The target, a rhodanese domain-containing protein from a Hyphomicrobiaceae bacterium (possibly one domain of it): MSTTAQIPDRVHPQEAHKLMQDAGLVLIDIRTEGEWMRSGIAEGAITLTAAGPEFVEHVLELLGNDKTKPFALICASGNRSAHVQRFMQAHGFTQAVNVVEGMTGGFGAGPGWILRGLPTVPYHHRRTG

The starting binder, a 124-residue nanobody: QVQLQESGGGLEQAGDSLRLSCAASGLTFDVLEEGWFRQAPGKEREFVAYIEVDPGFTYYTNSVKGRFTISRDNAKNTVYLQMNSLKPEDTAVYYCARHVLITSGGRITLENYWGQGTQVTVSS

Here is the predicted structure of the unmutated complex.
């Protein structure tokens, strides 16, 4: 199945959160590690900085090698993720979705995931286990 | 607490260049974005340019692309707007702004801080 008619090109944070809960939408936080450490990340999000030549391949692996699988991109304010969304769509990821407002909002964007009160977790790059 | 002060405004002729500066004083928190906005008489304040401090990406309104450049000097805690090829429609009060993350008492808050503005006038 190559499309789902109900996932829009752009979503607000609340809609992204609901789709994660109801439909298993994959959410990728494309910010830097420093940004994750400062603000935390959305609960259930996958952290993968949008940098370097291997980003597309890493996203594909996260999607089980299925470019048609829906996924959402979130950054700080929605601008980086909009550019990455267009880039991914040009590489055949037709179901790439942008989370507007991002995690922290910003100029002309807001309030963002955090100020909307959606669930977050701290980012810890250490692993125990 | 945080005070932003623009400088460098003035009267220029069309085609000239001008560099605005915005210095911050007082307690400084994690700055997420820094930007420049402008307001012409009788108009709403409009976005001009901003920079995401980490990782450094810049964004511009269409009417200034290729003419204006935003940059940051981390050591001086100062953001700049280099304005080349000035046009009369660039006439406005220019404001710098910061979007900051504040951690206090285990809570995160997000706030915007604005400067007082500096006048740029471009005559034809």
């Amino acid at each position: 199945m190559s499309t789902t008619a109900q996932i829009p090109d752009r979503v607000h944070p609340q809609e992204a959160h609901k789709l994660m809960q109801d439909a298993g939408l994959v959410l990728i936080d494309i910010r830097t590690e420093g940004e994750w450490m400062r603000s935390g990340i959305a609960e259930g999000a996958i952290t993968l900085t949008a940098a370097g030549p291997e980003f597309v391949e890493h996203v594909l692996e996260l999607l089980g090698n299925d470019k048609t699988k829906p996924f959402a991109l979130i950054c700080a304010s929605g601008n980086r993720s909009a550019h990455v969304q267009r880039f991914m769509q040009a590489h055949g990821f037709t179901q790439a979705v942008n989370v507007v407002e991002g995690m922290t909002g910003g100029f002309g964007a807001g309030p963002g995931w955090i100020l909307r009160g959606l669930p977050t977790v701290p980012y810890h790059h250490r692993r125990t286990g | 607490q945080v005070q932003l002060q623009e400088s460098g405004g003035g009267l220029e002729q069309a085609g000239d260049s001008l560099r605005l500066s915005c210095a911050a004083s007082g307690l400084t928190f994690d700055v997420l974005e820094e930007g420049w906005f402008r307001q012409a008489p009788g108009k709403e304040r409009e976005f001009v340019a901003y920079i995401e401090v980490d990782p450094g990406f810049t964004y511009y309104t269409n009417s200034v692309k290729g003419r204006f450049t935003i940059s940051r000097d981390n050591a001086k805690n100062t953001v700049y707007l280099q304005m080349n090829s000035l046009k009369p429609e660039d006439t406005a009060v220019y404001y710098c702004a910061r979007h900051v993350l504040i951690t206090s008492g285990g809570r995160i808050t997000l706030e915007n801080y604005w400067g007082q503005g500096t006048q740029v006038t471009v005559s034809s």

The target site combined helical residues, including Glu35, Arg38, Ser39, Asn79, Arg80, His83, Ile114 and Leu115, with loop residues, including Thr32, Ser77 and the stretch Thr104 to Phe107. Both chains are numbered sequentially, without an antibody numbering scheme. Every structure and outcome here was computed, and none was measured. Each round made one swap in the incumbent, the best design so far.

Adding L101P to the binder was predicted to weaken binding. Leu101, in CDR3, had rested against the target's Ser39, and the proline variant could not be placed reliably. Proline's ring may have shortened the side chain's reach or distorted the loop.

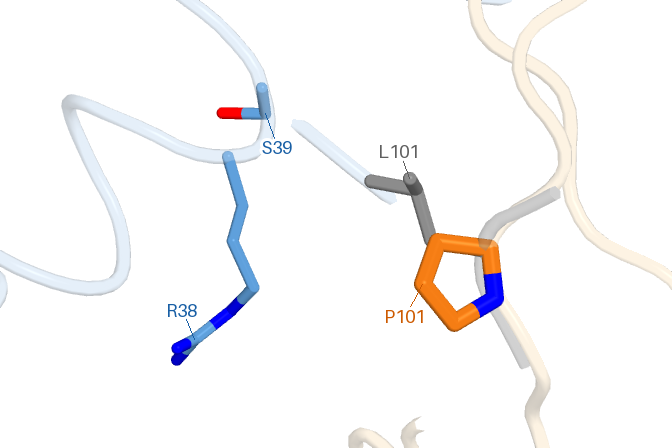
L101P overlaid on the earlier pose near target Arg38 and Ser39, with the old side chain gray, the new one orange and target residues blue. The close-ups each come from a single predicted structure, whose polar contacts are dashed; a bond that most other predictions lack is treated as absent in the text.

G35D, in CDR1, was predicted to disfavor complex formation strongly. The binder's Gly35 had only grazed the target's Phe107, and with aspartate no dependable arrangement emerged. The position may have had no room for a side chain, charged or otherwise.

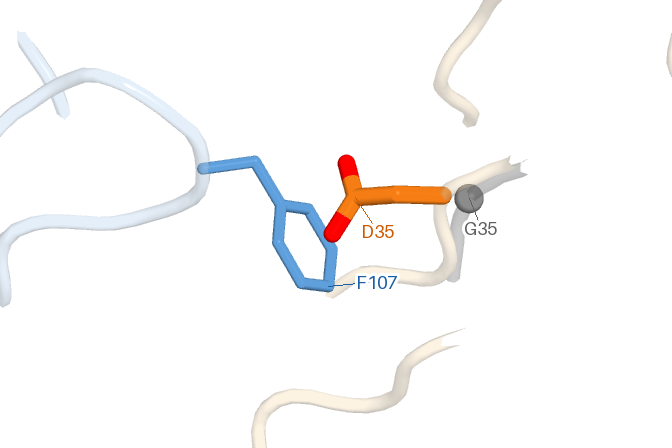
G35D overlaid on the earlier pose, beside target Phe107.

Per the model, E33D probably impaired recognition of the target. Glu33, in CDR1, had hydrogen-bonded to the target's Ser77 and the backbone of Phe107, and had also packed against that phenylalanine. Aspartate kept the charge but left the binding geometry uncertain, suggesting that a side chain one carbon shorter could not reach as well.

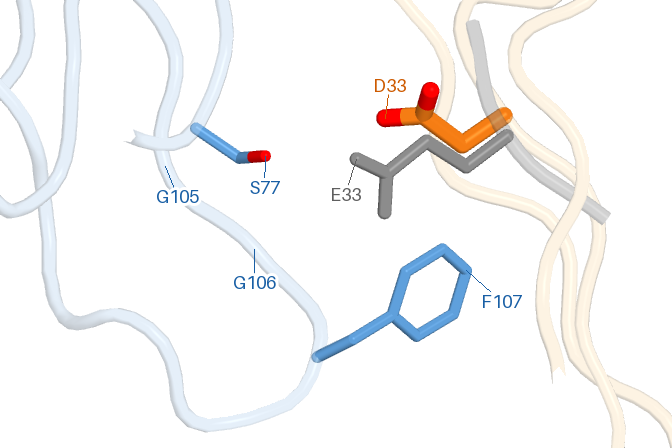
E33D with target Ser77, Gly105, Gly106 and Phe107.

Y50L pushed predicted binding neither up nor down appreciably. Tyr50, in CDR2, had hydrogen-bonded to the target's Asn79 and lain against Phe107; leucine kept only the packing. The binder's Glu33 lost its contacts with Phe107, while its Trp114 reached that residue and its Leu110 met the target's Ile114. These changes may have balanced out. The starting design remained the incumbent.

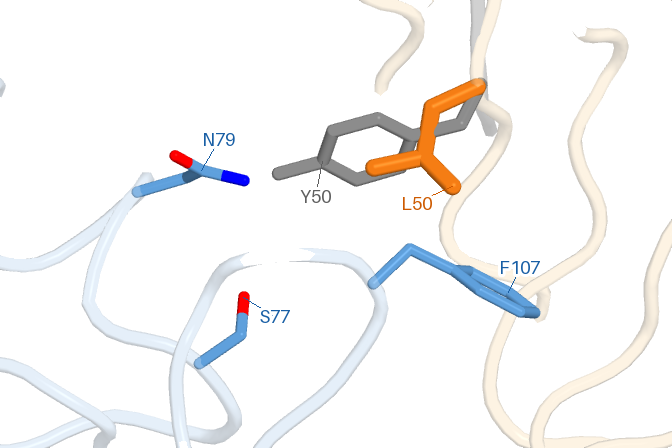
Y50L with target Ser77, Asn79 and Phe107.

Adding L101M was expected to make little difference to binding, and it was not kept. Methionine preserved the contact with the target's Ser39 and extended to Arg38, while the binder's Glu33 lost its hydrogen bond to the Phe107 backbone. Unlike proline, a long, flexible nonpolar chain seemed an adequate substitute for leucine.

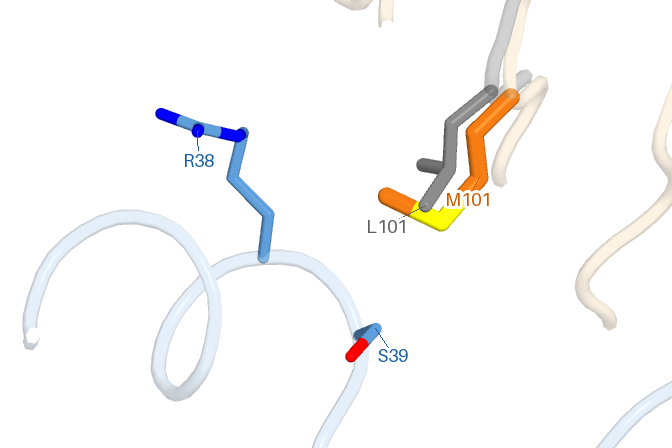
L101M with target Arg38 and Ser39.

F57Y, in CDR2, likely left complex formation unaffected in the prediction, so the incumbent stood. Both rings packed against the target's Arg80, as aromatic faces often do with arginine, and the added hydroxyl found no partner. The hydrogen bond from binder Glu33 to the target backbone disappeared again, suggesting that it was fragile.

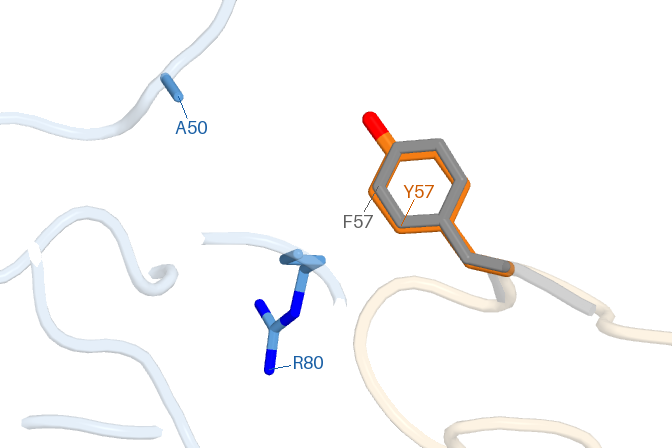
F57Y with target Ala50 and Arg80.

Per the model, D54T probably impaired recognition severely. Asp54, in CDR2, had formed a salt bridge with the target's Arg38, hydrogen-bonded to Thr32, and packed against Thr32 and Glu35. The threonine variant had no reliable placement. Removing the charge should have relieved repulsion from the target's Glu35, so the lost attractions apparently mattered more.

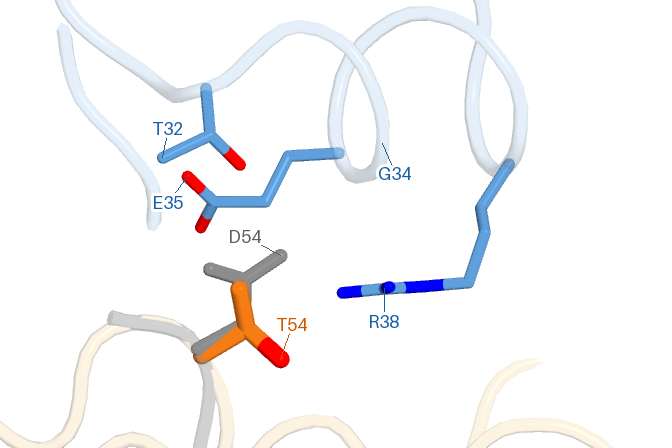
D54T with target Thr32, Gly34, Glu35 and Arg38.

L32W pushed predicted binding sharply downward. Leu32, in CDR1, had sat against the target's Thr104, and with tryptophan the modelled complex became uncertain. The large, rigid indole was probably too bulky for a space that accommodated leucine.

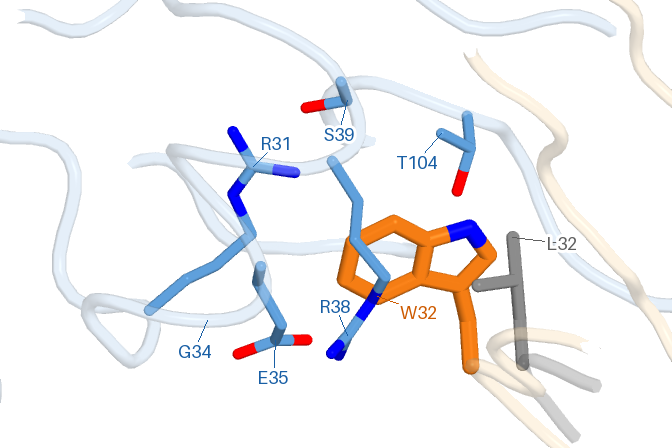
L32W with target Arg31, Glu35, Arg38, Ser39 and Thr104.

Adding L101V was expected to make binding weaker. No convincing complex replaced the one in which leucine had touched the target's Ser39. Valine and proline are both compact and restrict the backbone, whereas leucine and methionine reach farther and allow more freedom. Either property could explain the pattern at this position.

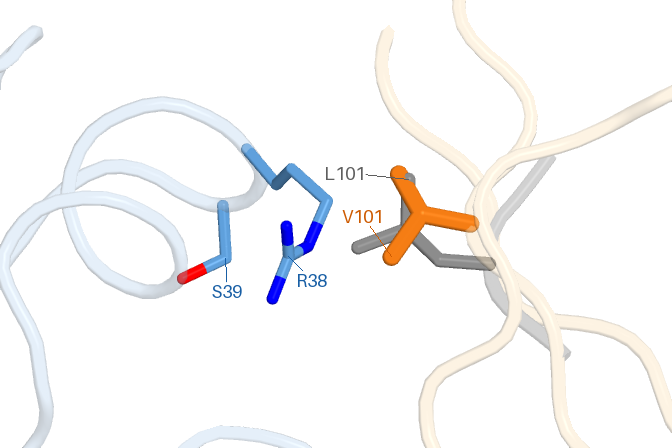
L101V with target Arg38 and Ser39.

E33M was predicted to favor complex formation, and the variant became the incumbent. Methionine gave up glutamate's hydrogen bonds to the target's Ser77 and Phe107 backbone but still packed on Phe107. The binder's Asp54 also gained packing against target Arg38, and its Leu110 against Ile114. Taken with the aspartate result, this suggested that length mattered more than charge. Methionine could reach the aromatic ring without the cost of stripping water from a carboxylate.

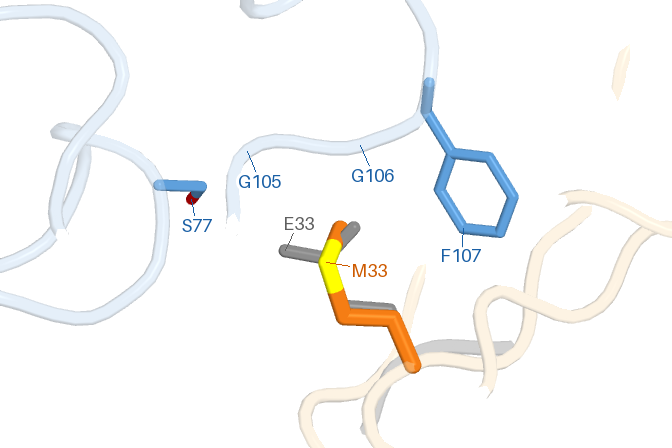
E33M with target Ser77, Gly105, Gly106 and Phe107.

Per the model, G35L, made in this new incumbent, probably impaired recognition badly. Where glycine had lightly brushed the target's Phe107, leucine gave no trustworthy complex. A nonpolar side chain had now fared as poorly as a charged one, pointing to a lack of space or a need for glycine's backbone flexibility.

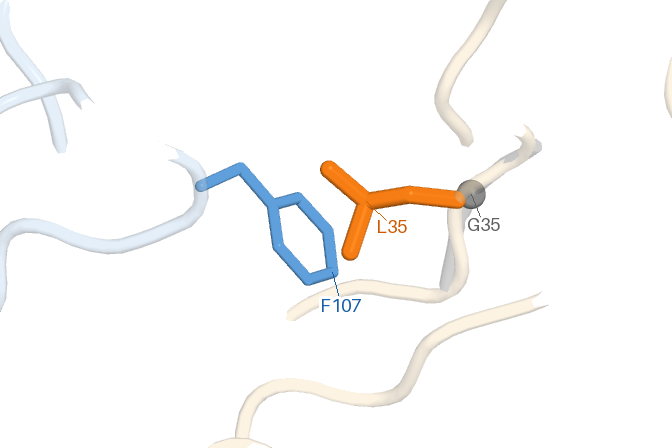
G35L overlaid on the earlier pose, beside target Phe107.

Y59Q left predicted binding essentially where it was and was not carried forward. In the incumbent, Tyr59 of CDR2 had packed on the target's Asn79; glutamine only skimmed Asn79 and His83. The binder's Phe57 picked up contact with His83, and its Glu52 came near the like-charged target Glu35. The tyrosine ring therefore seemed dispensable.

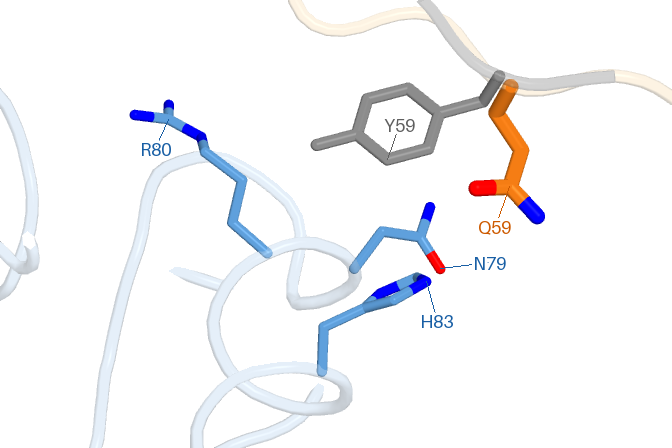
Y59Q with target Asn79, Arg80 and His83.

Adding L110T was expected to leave binding about as strong, and the incumbent kept its leucine. This CDR3 residue had covered the target's Thr104, Ile114 and Leu115, while the smaller threonine touched only Thr104. The rest of the loop may have compensated: binder Ile108 reached target Ile114, Leu101 met Arg38, and His99 hydrogen-bonded to the backbone of Gly106.

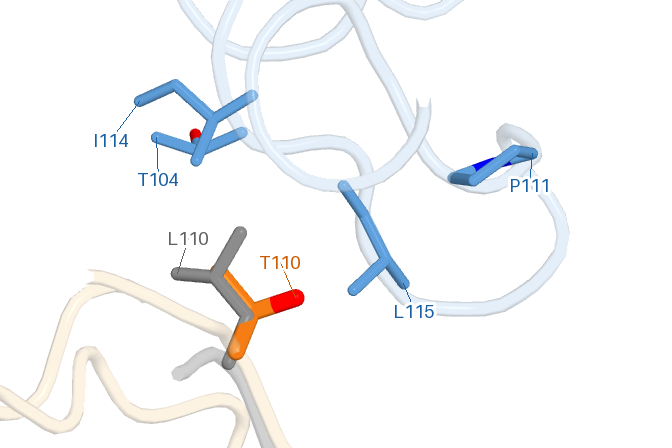
L110T with target Thr104, Pro111, Ile114 and Leu115.

E111K likely favored complex formation in the prediction, and it joined E33M in the incumbent. Neither glutamate nor lysine at this CDR3 position made a persistent contact with the target, so the contacts did not explain the gain. The charge reversal may have altered the loop's shape or longer-range electrostatics.

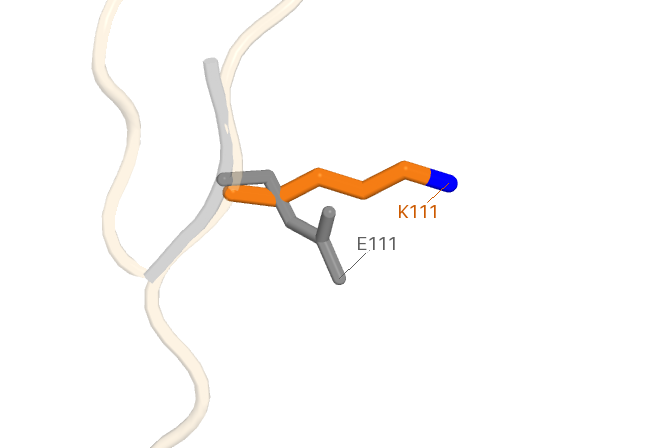
E111K, with no target residue close enough to be drawn.

Per the model, E34M probably enhanced recognition of the target, and it too was kept. In CDR1, glutamate and methionine alike made only glancing contact with the target's Phe107. Elsewhere, the binder's Phe57 gained packing on target Asn79, while its Glu52 approached the similarly charged Glu35. These shifts offered no clear explanation, although removing a charge near Phe107 may have helped.

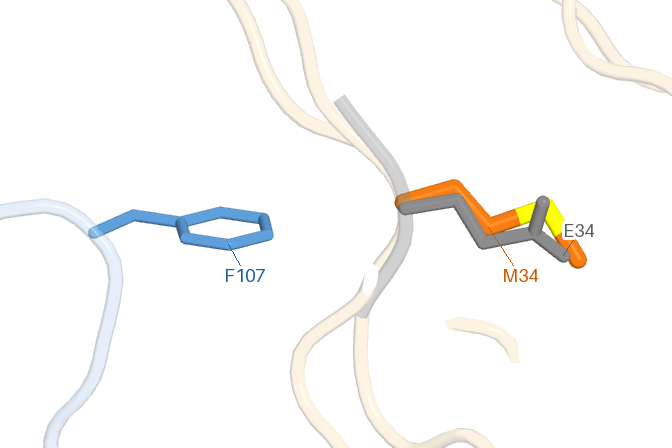
E34M beside target Phe107.

The best design overall carried E33M+E34M+E111K. It was predicted to bind far better than the starting nanobody, with a confidently modelled interface.

Its sequence: QVQLQESGGGLEQAGDSLRLSCAASGLTFDVLMMGWFRQAPGKEREFVAYIEVDPGFTYYTNSVKGRFTISRDNAKNTVYLQMNSLKPEDTAVYYCARHVLITSGGRITLKNYWGQGTQVTVSS

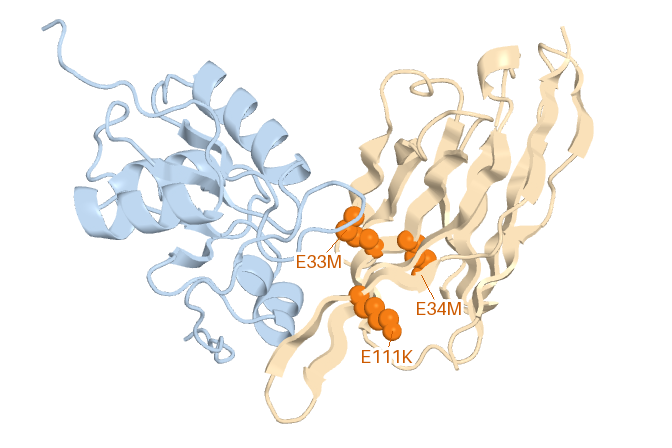
The whole final complex, with the target pale blue, the binder pale orange and the side chains that differ from the start as orange spheres.

The predictions favored a largely nonpolar surface around the target's Phe107, supplied by binder Met33, Phe37, Tyr50, Ala97 and His99, with Asn112 also touching it. Position 33 did best with a long, uncharged side chain, and position 35 with glycine. His99 hydrogen-bonded to the backbone of the target's Thr104 and Gly105, though it was never varied.

Against the target's arginines, the modelled binder placed acids, Asp54 at Arg38 and Glu52 at Arg80, with an aromatic ring at position 57 also lying on Arg80. Of these acids only Asp54 was tested, and it was preferred despite the nearby target Glu35. The predictions also favored leucine over tryptophan at binder position 32, leucine or methionine at 101, and methionine at 34 and lysine at 111 over the original glutamates. Positions 50, 57, 59 and 110 each tolerated the one alternative tried. The changes to avoid, by these predictions, were a side chain at 35, great bulk at 32, loss of the acid at 54, and shorter side chains at 33 or 101.